Researcher: The site on this DUF5655 domain-containing protein from Desulfovibrio mixes hydrophobic side chains with acidic and basic patches and exposed backbone. An antibody Fv has to cover the greasy parts without leaving polar groups stranded.

The target is: MNNSQQEFEAFLQAWEEDQLKLKPYCLKLYETLKQNQQIIFDYKARPNVSYSLRASFTQAKGKFSSRPLFVLLDIIDDEPESRWLSVCFYADMINDQDELGDFVPKGLLGEDALCFNLDEENANLLEYVVKRLNEAINNAK

The starting Fv is: VH: EVQLVESGGGLVQPGGSLRLSCAASGYTFRTYPMHWVRQAPGKGLEWVARVFPNSGKTSYNQKFKGRFTLSVDNSKNTAYLQMNSLRAEDTAVYYCARATLDWWGQGTLVTVSS VL: DIQMTQSPSSLSASVGDRVTITCRSSQSVDGIYGQDWLHWYQQKPGKAPKLLIYTVSKLESGVPSRFSGSGSGTDFTLTISSLQPEDFATYFCSQLFYNSATFGQGTKVEIK

Structure prediction before any mutation:
């Protein structure tokens, strides 16, 4: 576990339950990523703005291997006590069949993105995003 | 061809309200985020708000929180900016701009004066 | 909130000059969603802004190659390698962030 991942886990430990109660959603997504030992993390904290976790593979070989990440998990912190999540994928890395994502042209390192906002309790949306996350994990290898 | 057409600007007294419209054509409106950006006479650009039309989710410049409301009607390919409690400093040209601010309308002038 | 400070506020230059405009963010923008949406715009009087450079360094279609962008972290630069008569305008940087967007205050490029 590198310094960046240790810092993110320290952030999670320090995250007290707030009004939106979305920490369990963040934990579910992070634990999904951690199940694969070849995934490495790059974490950047920007207090009062966002806390960003990038995931990538150490030895990616597929058609997406030139990308520096395959998913961005962003904890948005622009309003006190009300942290929420954006989960951003490259648009061509997942199949958003139900059209639940927001398309963000050129929004992920200059390439088109599909982003999912987890800003309220919505277990169905979390389940859908976890499926997209597993799809991205499989495509990024 | 992408077209964004703002309307609804005009002269309004302080404390008044105005609703601006941004009618979009030439692309799939529901897919792309829409922004409002304003520019006071002789001044720089100021971001006002953004909506994702697919989800309806909005974000606002905190300066305008509580006074301005951004909404969409996907059936009309139109975004709306409801502006309440207008002040003289809200006098500006208001632009709508698509996506990564890569396409802009021509703007509509709002003048807040007694 | 991320603030963008643009420098200089204005400059005077002659046709053929190399012009450099900078944009500085109040926090590092590397590695997060929306950071790479650092864009440069040209605006002429009475007109809407026109996109020149997107994603720090990528040239928008139809924009002359004398325009270039660079930078990372907190510091970003627009360069005009050989100023032309049509380049006298006001230039803005913008940062689109996940839940917000911000603009530099603008740089007016005037004829010397």
């Amino acid at each position: 576990m590198n310094n960046s991942q240790q810092e993110f886990e320290a952030f999670l430990q320090a995250w007290e339950e707030d009004q939106l109660k979305l920490k369990p959603y963040c934990l579910k997504l992070y634990e999904t990523l951690k199940q694969n030992q070849q995934i490495i993390f790059d974490y950047k904290a920007r207090p009062n703005v966002s806390y960003s976790l990038r995931a990538s593979f150490t030895q990616a070989k597929g058609k997406f291997s030139s990308r520096p990440l395959f998913v961005l998990l962003d904890i948005i912190d622009d309003e006190p006590e009300s942290r929420w999540l954006s989960v951003c994928f490259y648009a061509d890395m997942i199949n958003d069949q139900d059209e639940l994502g927001d398309f963000v042209p050129k929004g992920l390192l200059g390439e088109d993105a599909l982003c999912f906002n987890l800003d309220e309790e919505n277990a169905n949306l979390l389940e859908y995003v976890v499926k997209r996350l597993n799809e991205a994990i499989n495509n990024a290898k | 061809e992408v077209q964004l057409v703002e309307s609804g600007g005009g002269l309004v007294q302080p404390g008044g309200s105005l609703r601006l419209s941004c009618a979009a054509s030439g692309y799939t409106f529901r897919t792309y985020p829409m922004h409002w950006v304003r520019q006071a006479p002789g001044k720089g650009l100021e971001w006002v708000a953004r909506v994702f039309p697919n989800s309806g989710k909005t974000s606002y410049n905190q300066k305008f929180k509580g006074r301005f409301t951004l909404s969409v009607d996907n059936s009309k390919n139109t975004a709306y900016l409801q502006m309440n409690s207008l002040r003289a400093e809200d006098t500006a040209v208001y632009y709508c701009a698509r996506a990564t601010l890569d396409w802009w309308g021509q703007g509509t002038l709002v003048t807040v004066s007694s | 909130d991320i603030q963008m400070t643009q420098s200089p506020s204005s400059l005077s230059a002659s046709v053929g000059d190399r012009v450099t405009i900078t944009c500085r963010s109040s926090q590092s923008v590397d590695g997060i969603y929306g950071q790479d949406w650092l864009h440069w715009y040209q605006q002429k009087p009475g007109k809407a802004p026109k996109l020149l450079i997107y994603t720090v360094s990528k040239l928008e279609s139809g924009v002359p190659s004398r325009f270039s962008g660079s930078g990372s972290g907190t510091d970003f630069t627009l360069t005009i390698s050989s100023l032309q008569p049509e380049d006298f305008a006001t230039y803005f940087c913008s940062q689109l962030f996940y839940n917000s967007a911000t603009f530099g205050q603008g740089t007016k490029v005037e004829i010397k």

Modeller: Every structure and outcome here is computed, and none is confirmed by experiment. H: and L: mark the binder's heavy and light chains, and target residues have no prefix. Numbering runs sequentially along each chain.

Researcher: Each step is compared with the parent, the best design so far. Where does H:T31Q/L:S28E land relative to the start?

Modeller: Above it in the predictions, so it becomes the parent. H:Thr31 in CDR-H1 only rests against Phe103; the longer glutamine also reaches Glu99, and its backbone hydrogen-bonds to that of Phe103. In CDR-L1, L:Ser28 hydrogen-bonds to Lys44 and Arg46, whereas glutamate forms a salt bridge with Lys44. The pose shifts too, and neither swap can take sole credit.

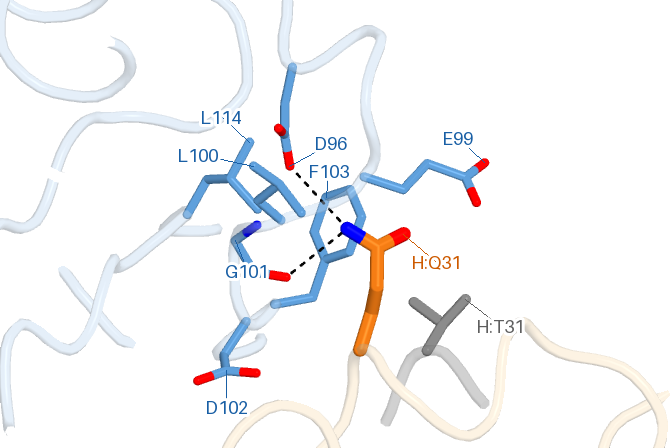
H:T31Q near Glu99 and Phe103, with the old side chain gray, the new one orange and target residues blue. Throughout, dashed lines are the polar contacts of just the one model drawn; only those that persist from model to model count as bonds in the text.

Researcher: In which direction does H:Q31T/L:Y33F push binding?

Modeller: Downward, as modelled, so the parent stays. Threonine keeps the backbone bond to Phe103 but loses the packing on it and Glu99. L:Tyr33 lies against Asp42, Lys44, Ser52 and Arg54, while phenylalanine retains only Arg54. That polar patch may suit a ring with a hydroxyl, though either swap could be responsible.

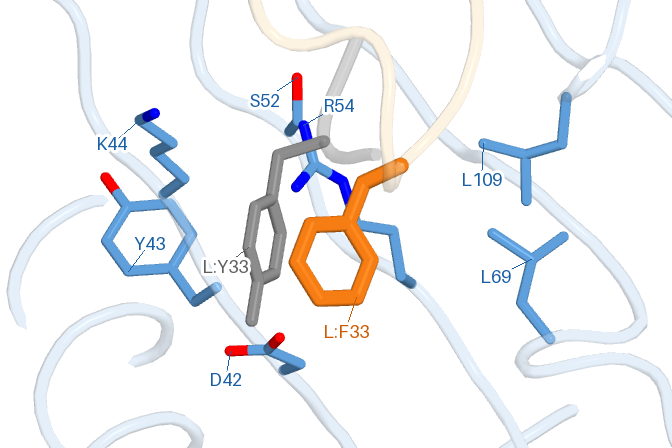
L:Y33F with Asp42, Lys44, Ser52 and Arg54.

Researcher: Does the L:F97L variant bind more or less avidly than the parent?

Modeller: About equally, by prediction, and it is not kept. L:Phe97 in CDR-L3 touches Val49, while the smaller leucine finds no lasting partner. Elsewhere the L:Glu28 salt bridge disappears and H:Thr100 gains contact with Val104, so losses and gains may cancel.

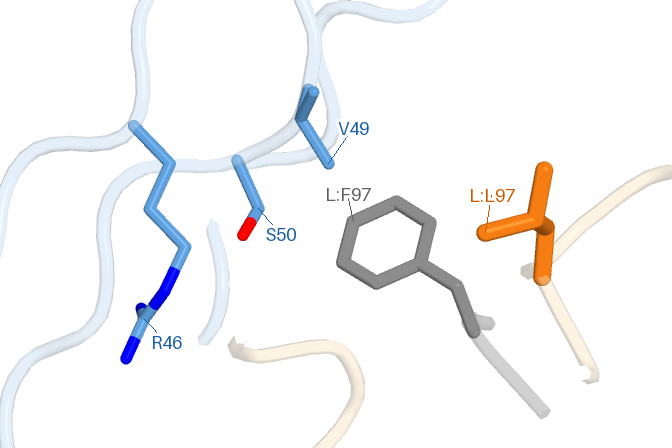
L:F97L with Arg46, Val49 and Ser50.

Researcher: Would H:Q31N bind any differently?

Modeller: Yes, it is predicted to bind more weakly, so glutamine stays. Asparagine preserves the backbone bond but no longer packs against Glu99 or Phe103. It carries the same amide on a chain one methylene shorter, so this lone swap suggests that reach matters here.

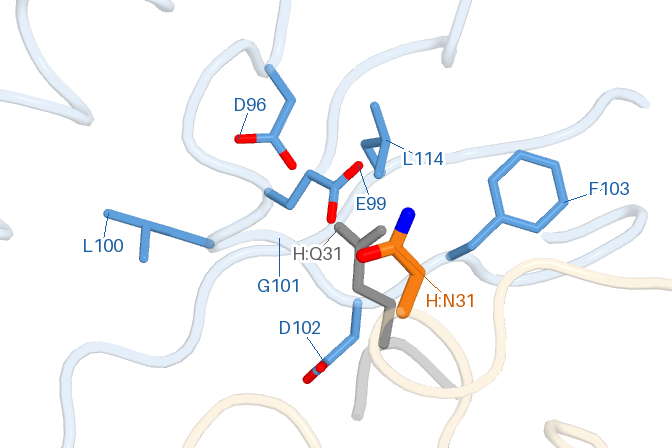
H:Q31N with Asp96, Glu99 and Phe103.

Researcher: Does H:Y32I/L:D30Q move affinity up or down?

Modeller: Computed affinity goes down, and the pair is dropped. H:Tyr32 spans Phe103 and Pro105, but isoleucine reaches only Phe103. L:Asp30 pairs with Lys44, and neutral glutamine gives up that salt bridge to lie against Arg46. Losing the broad ring, the charge or both could account for it.

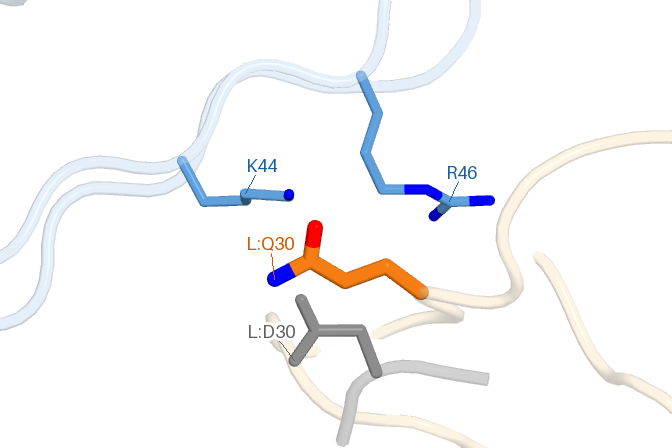
L:D30Q with Lys44 and Arg46.

Researcher: After L:E28N/L:N99R, does the binder attach better?

Modeller: No, it is expected to attach less well, and the parent stands. Asparagine at L:28 loses the Lys44 salt bridge and holds nothing steadily. In CDR-L3, arginine turns a hydrogen bond with Asp78 into salt bridges with Asp78 and Glu79, still touching Trp84. The pose shifts, and the new charge pairs apparently fail to offset what is lost.

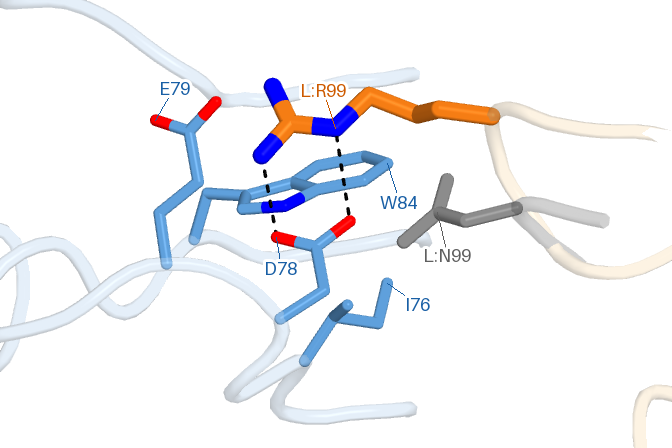
L:N99R with Asp78, Glu79 and Trp84.

Researcher: Where does H:N54V/L:E28Q land against the parent?

Modeller: Below it in the predictions, so neither swap is kept. H:Asn54 in CDR-H2 hydrogen-bonds to the backbone of Leu100 and Gly101; valine has no polar side-chain group and merely leans on Leu100. Glutamine at L:28 exchanges the Lys44 salt bridge for a backbone hydrogen bond to Arg46. Either lost polar interaction may matter.

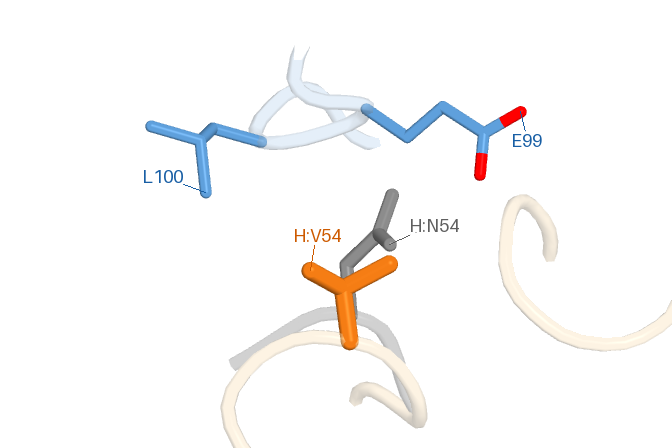
H:N54V with Glu99 and Leu100, the old binder laid onto the new pose.

Researcher: Which way does H:D102N/L:Y54L push binding?

Modeller: Downward, by prediction, leaving the parent in place. H:Asp102 in CDR-H3 contacts Pro105, and asparagine loses that contact. In CDR-L2, leucine meets Lys106 as tyrosine does. The pose moves and H:Gln31 loses its backbone bond to Phe103, so the cost may be spread across the interface.

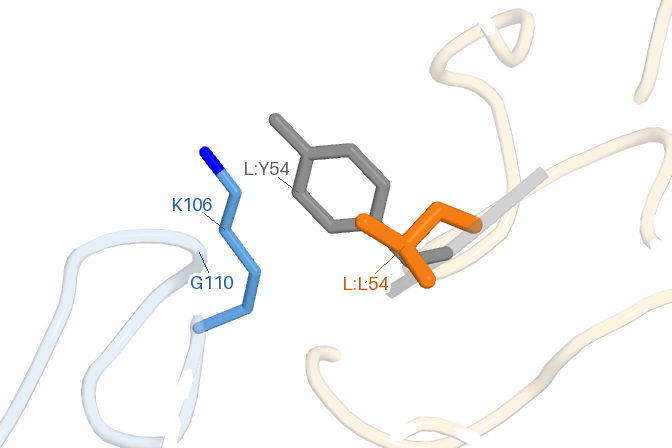
L:Y54L with Lys106 and Gly110.

Researcher: Does the L:G34Y variant bind less or more avidly?

Modeller: More avidly, as modelled, and it becomes the parent. Glycine and tyrosine alike only graze Leu72 and Asp74, so the local contacts do not explain the gain. H:Thr100 picks up Val104, but that also happens with L:F97L, without net benefit. Replacing a flexible glycine might steady CDR-L1, though that is conjecture.

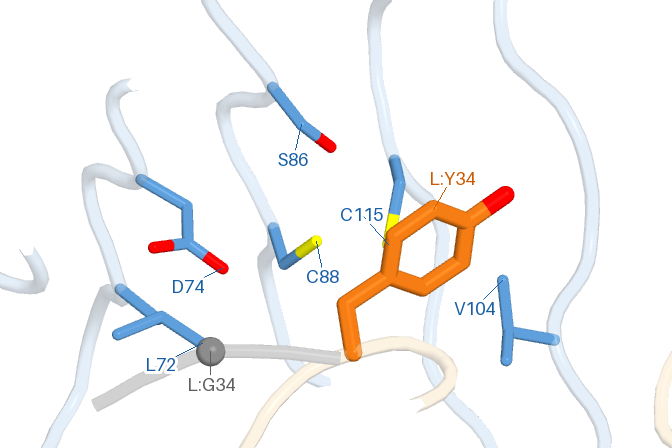
L:G34Y with Leu72, Asp74 and Val104, the old binder laid onto the new pose.

Researcher: Would H:T100I/L:Y34D bind differently from this parent?

Modeller: Yes, far more weakly in the prediction, so both swaps are discarded. H:Thr100 sits against Val104 and hydrogen-bonds to the Pro105 backbone; isoleucine, lacking the hydroxyl, touches Lys106 instead. L:Asp34 makes salt bridges with Arg46 and Arg54, which tyrosine cannot, but the pose shifts and several heavy-chain contacts vanish. New salt bridges may come at the expense of overall fit.

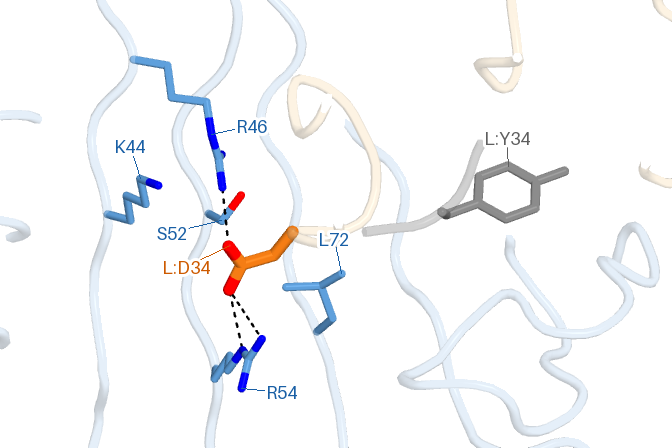
L:Y34D with Arg46, Ser52 and Arg54, the old binder laid onto the new pose.

Researcher: Does H:Y32N/L:I32M send affinity up or down?

Modeller: Sharply down, as computed, and the parent stays. Asparagine at H:32 keeps Phe103 but loses Pro105, and neighbouring H:Gln31 stops packing against Phe103. Methionine gives up the hydrophobic contact of L:Ile32 with Leu109, making a backbone hydrogen bond to Arg54 instead. Both swaps shed nonpolar contact, a plausible cause.

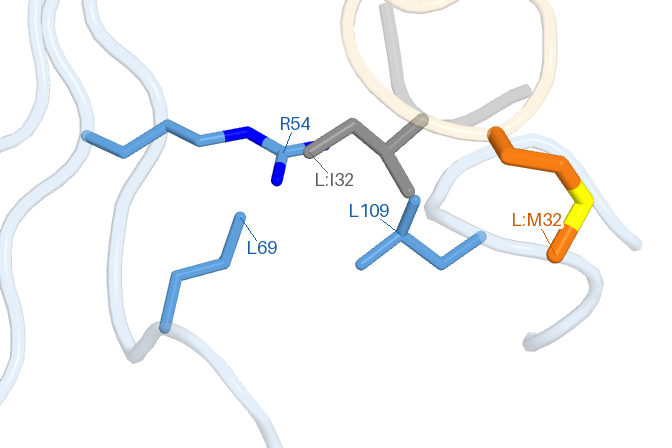
L:I32M with Arg54, Leu69 and Leu109.

Researcher: Does the binder attach better after H:Y32N/H:N54T?

Modeller: No, predicted attachment is much poorer, so the pair is set aside. H:Asn32 again misses Pro105. Threonine at H:54 only brushes the loop where asparagine bonds to the backbone of Glu99 and Gly101. Two large drops sharing H:Y32N cast suspicion on it, although neither isolates it.

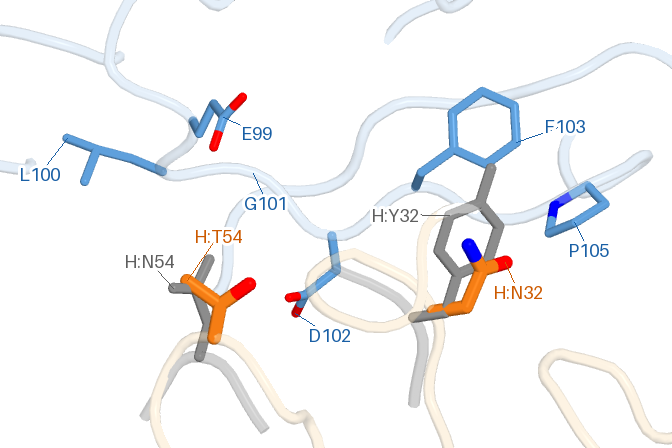
H:Y32N/H:N54T with Glu99, Gly101, Phe103 and Pro105.

Researcher: Where does H:F52W/L:F97Y land relative to the parent?

Modeller: Far below it in the predictions, and neither swap is carried forward. Tryptophan at H:52 meets the target's Asp102, as phenylalanine does, while tyrosine at L:97 keeps Val49 but loses Ser50. Elsewhere H:Gln31 loses its hydrogen bond to Asp96 and its packing against Phe103, and H:Thr100 leaves Val104. The larger aromatics may disturb the surrounding fit.

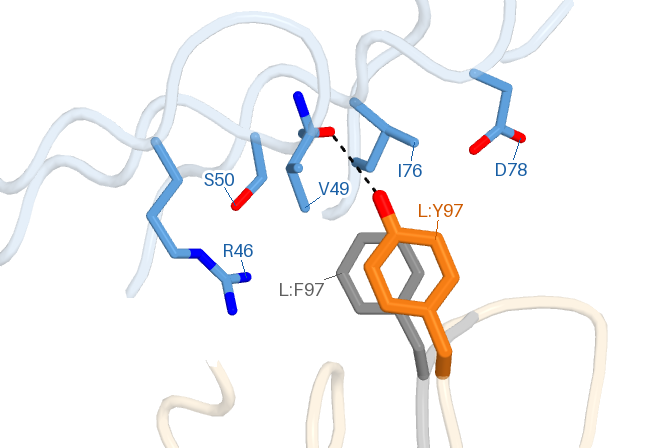
L:F97Y with Arg46, Val49 and Ser50.

Researcher: In which direction does L:N99S push binding?

Modeller: Nowhere much; modelled binding stays put, and the parent is retained. Serine hydrogen-bonds to Asp78 just as asparagine does, suggesting that either small polar side chain can serve.

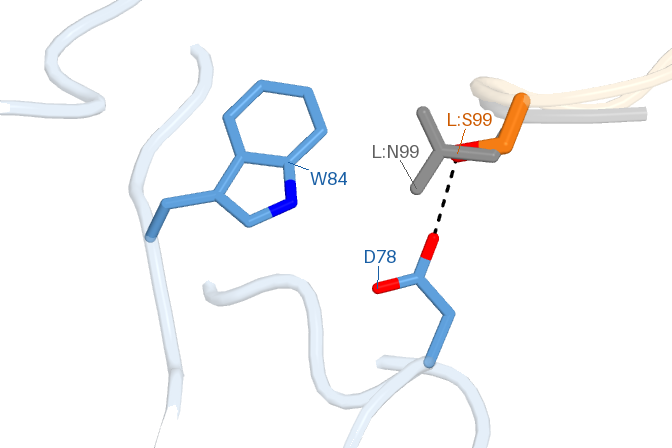
L:N99S with Asp78 and Trp84.

Researcher: Which design is best overall?

Modeller: The one carrying H:T31Q/L:S28E/L:G34Y. It is predicted to be far better than the start, and its interface is modelled with confidence.

Its sequence is: VH: EVQLVESGGGLVQPGGSLRLSCAASGYTFRQYPMHWVRQAPGKGLEWVARVFPNSGKTSYNQKFKGRFTLSVDNSKNTAYLQMNSLRAEDTAVYYCARATLDWWGQGTLVTVSS VL: DIQMTQSPSSLSASVGDRVTITCRSSQEVDGIYYQDWLHWYQQKPGKAPKLLIYTVSKLESGVPSRFSGSGSGTDFTLTISSLQPEDFATYFCSQLFYNSATFGQGTKVEIK

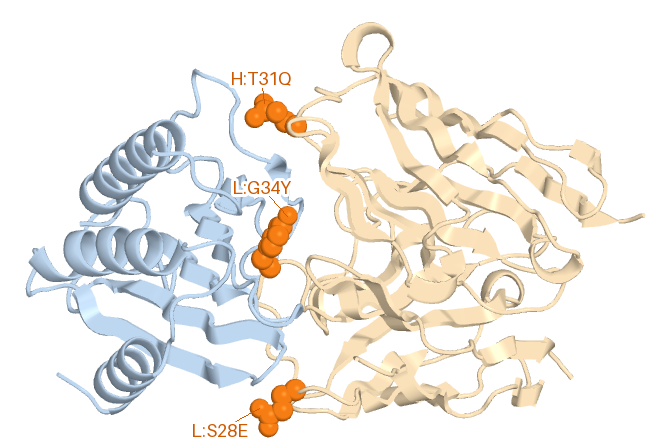
The whole final complex, with the target pale blue, the binder pale orange and side chains that differ from the start as orange spheres.

Researcher: What does this target want from a binder?

Modeller: The predictions favor a heavy chain fitted closely to the stretch from Asp96 to Pro105. That means glutamine's reach at H:31, a tyrosine ring across Phe103 and Pro105 at H:32, and polar side chains that bond to target backbone at H:Asn54 and H:Thr100.

On the light chain, they favor acidic residues at L:28 and L:30, although the best design shows no salt bridge from either, along with hydrophobic L:Ile32 against Leu109 and tyrosines at L:33 and L:34. L:Tyr98, never varied, contacts Asp74, Ile76 and Ser86. L:97 tolerates leucine, and L:99 accepts asparagine or serine facing Asp78.

They disfavor shortening H:31, removing the H:32 ring, enlarging H:52 and L:97 together, and adding salt bridges at the cost of existing contacts. Single swaps support the preferences at H:31 and L:34 and the two tolerances; the rest is inferred from pairs.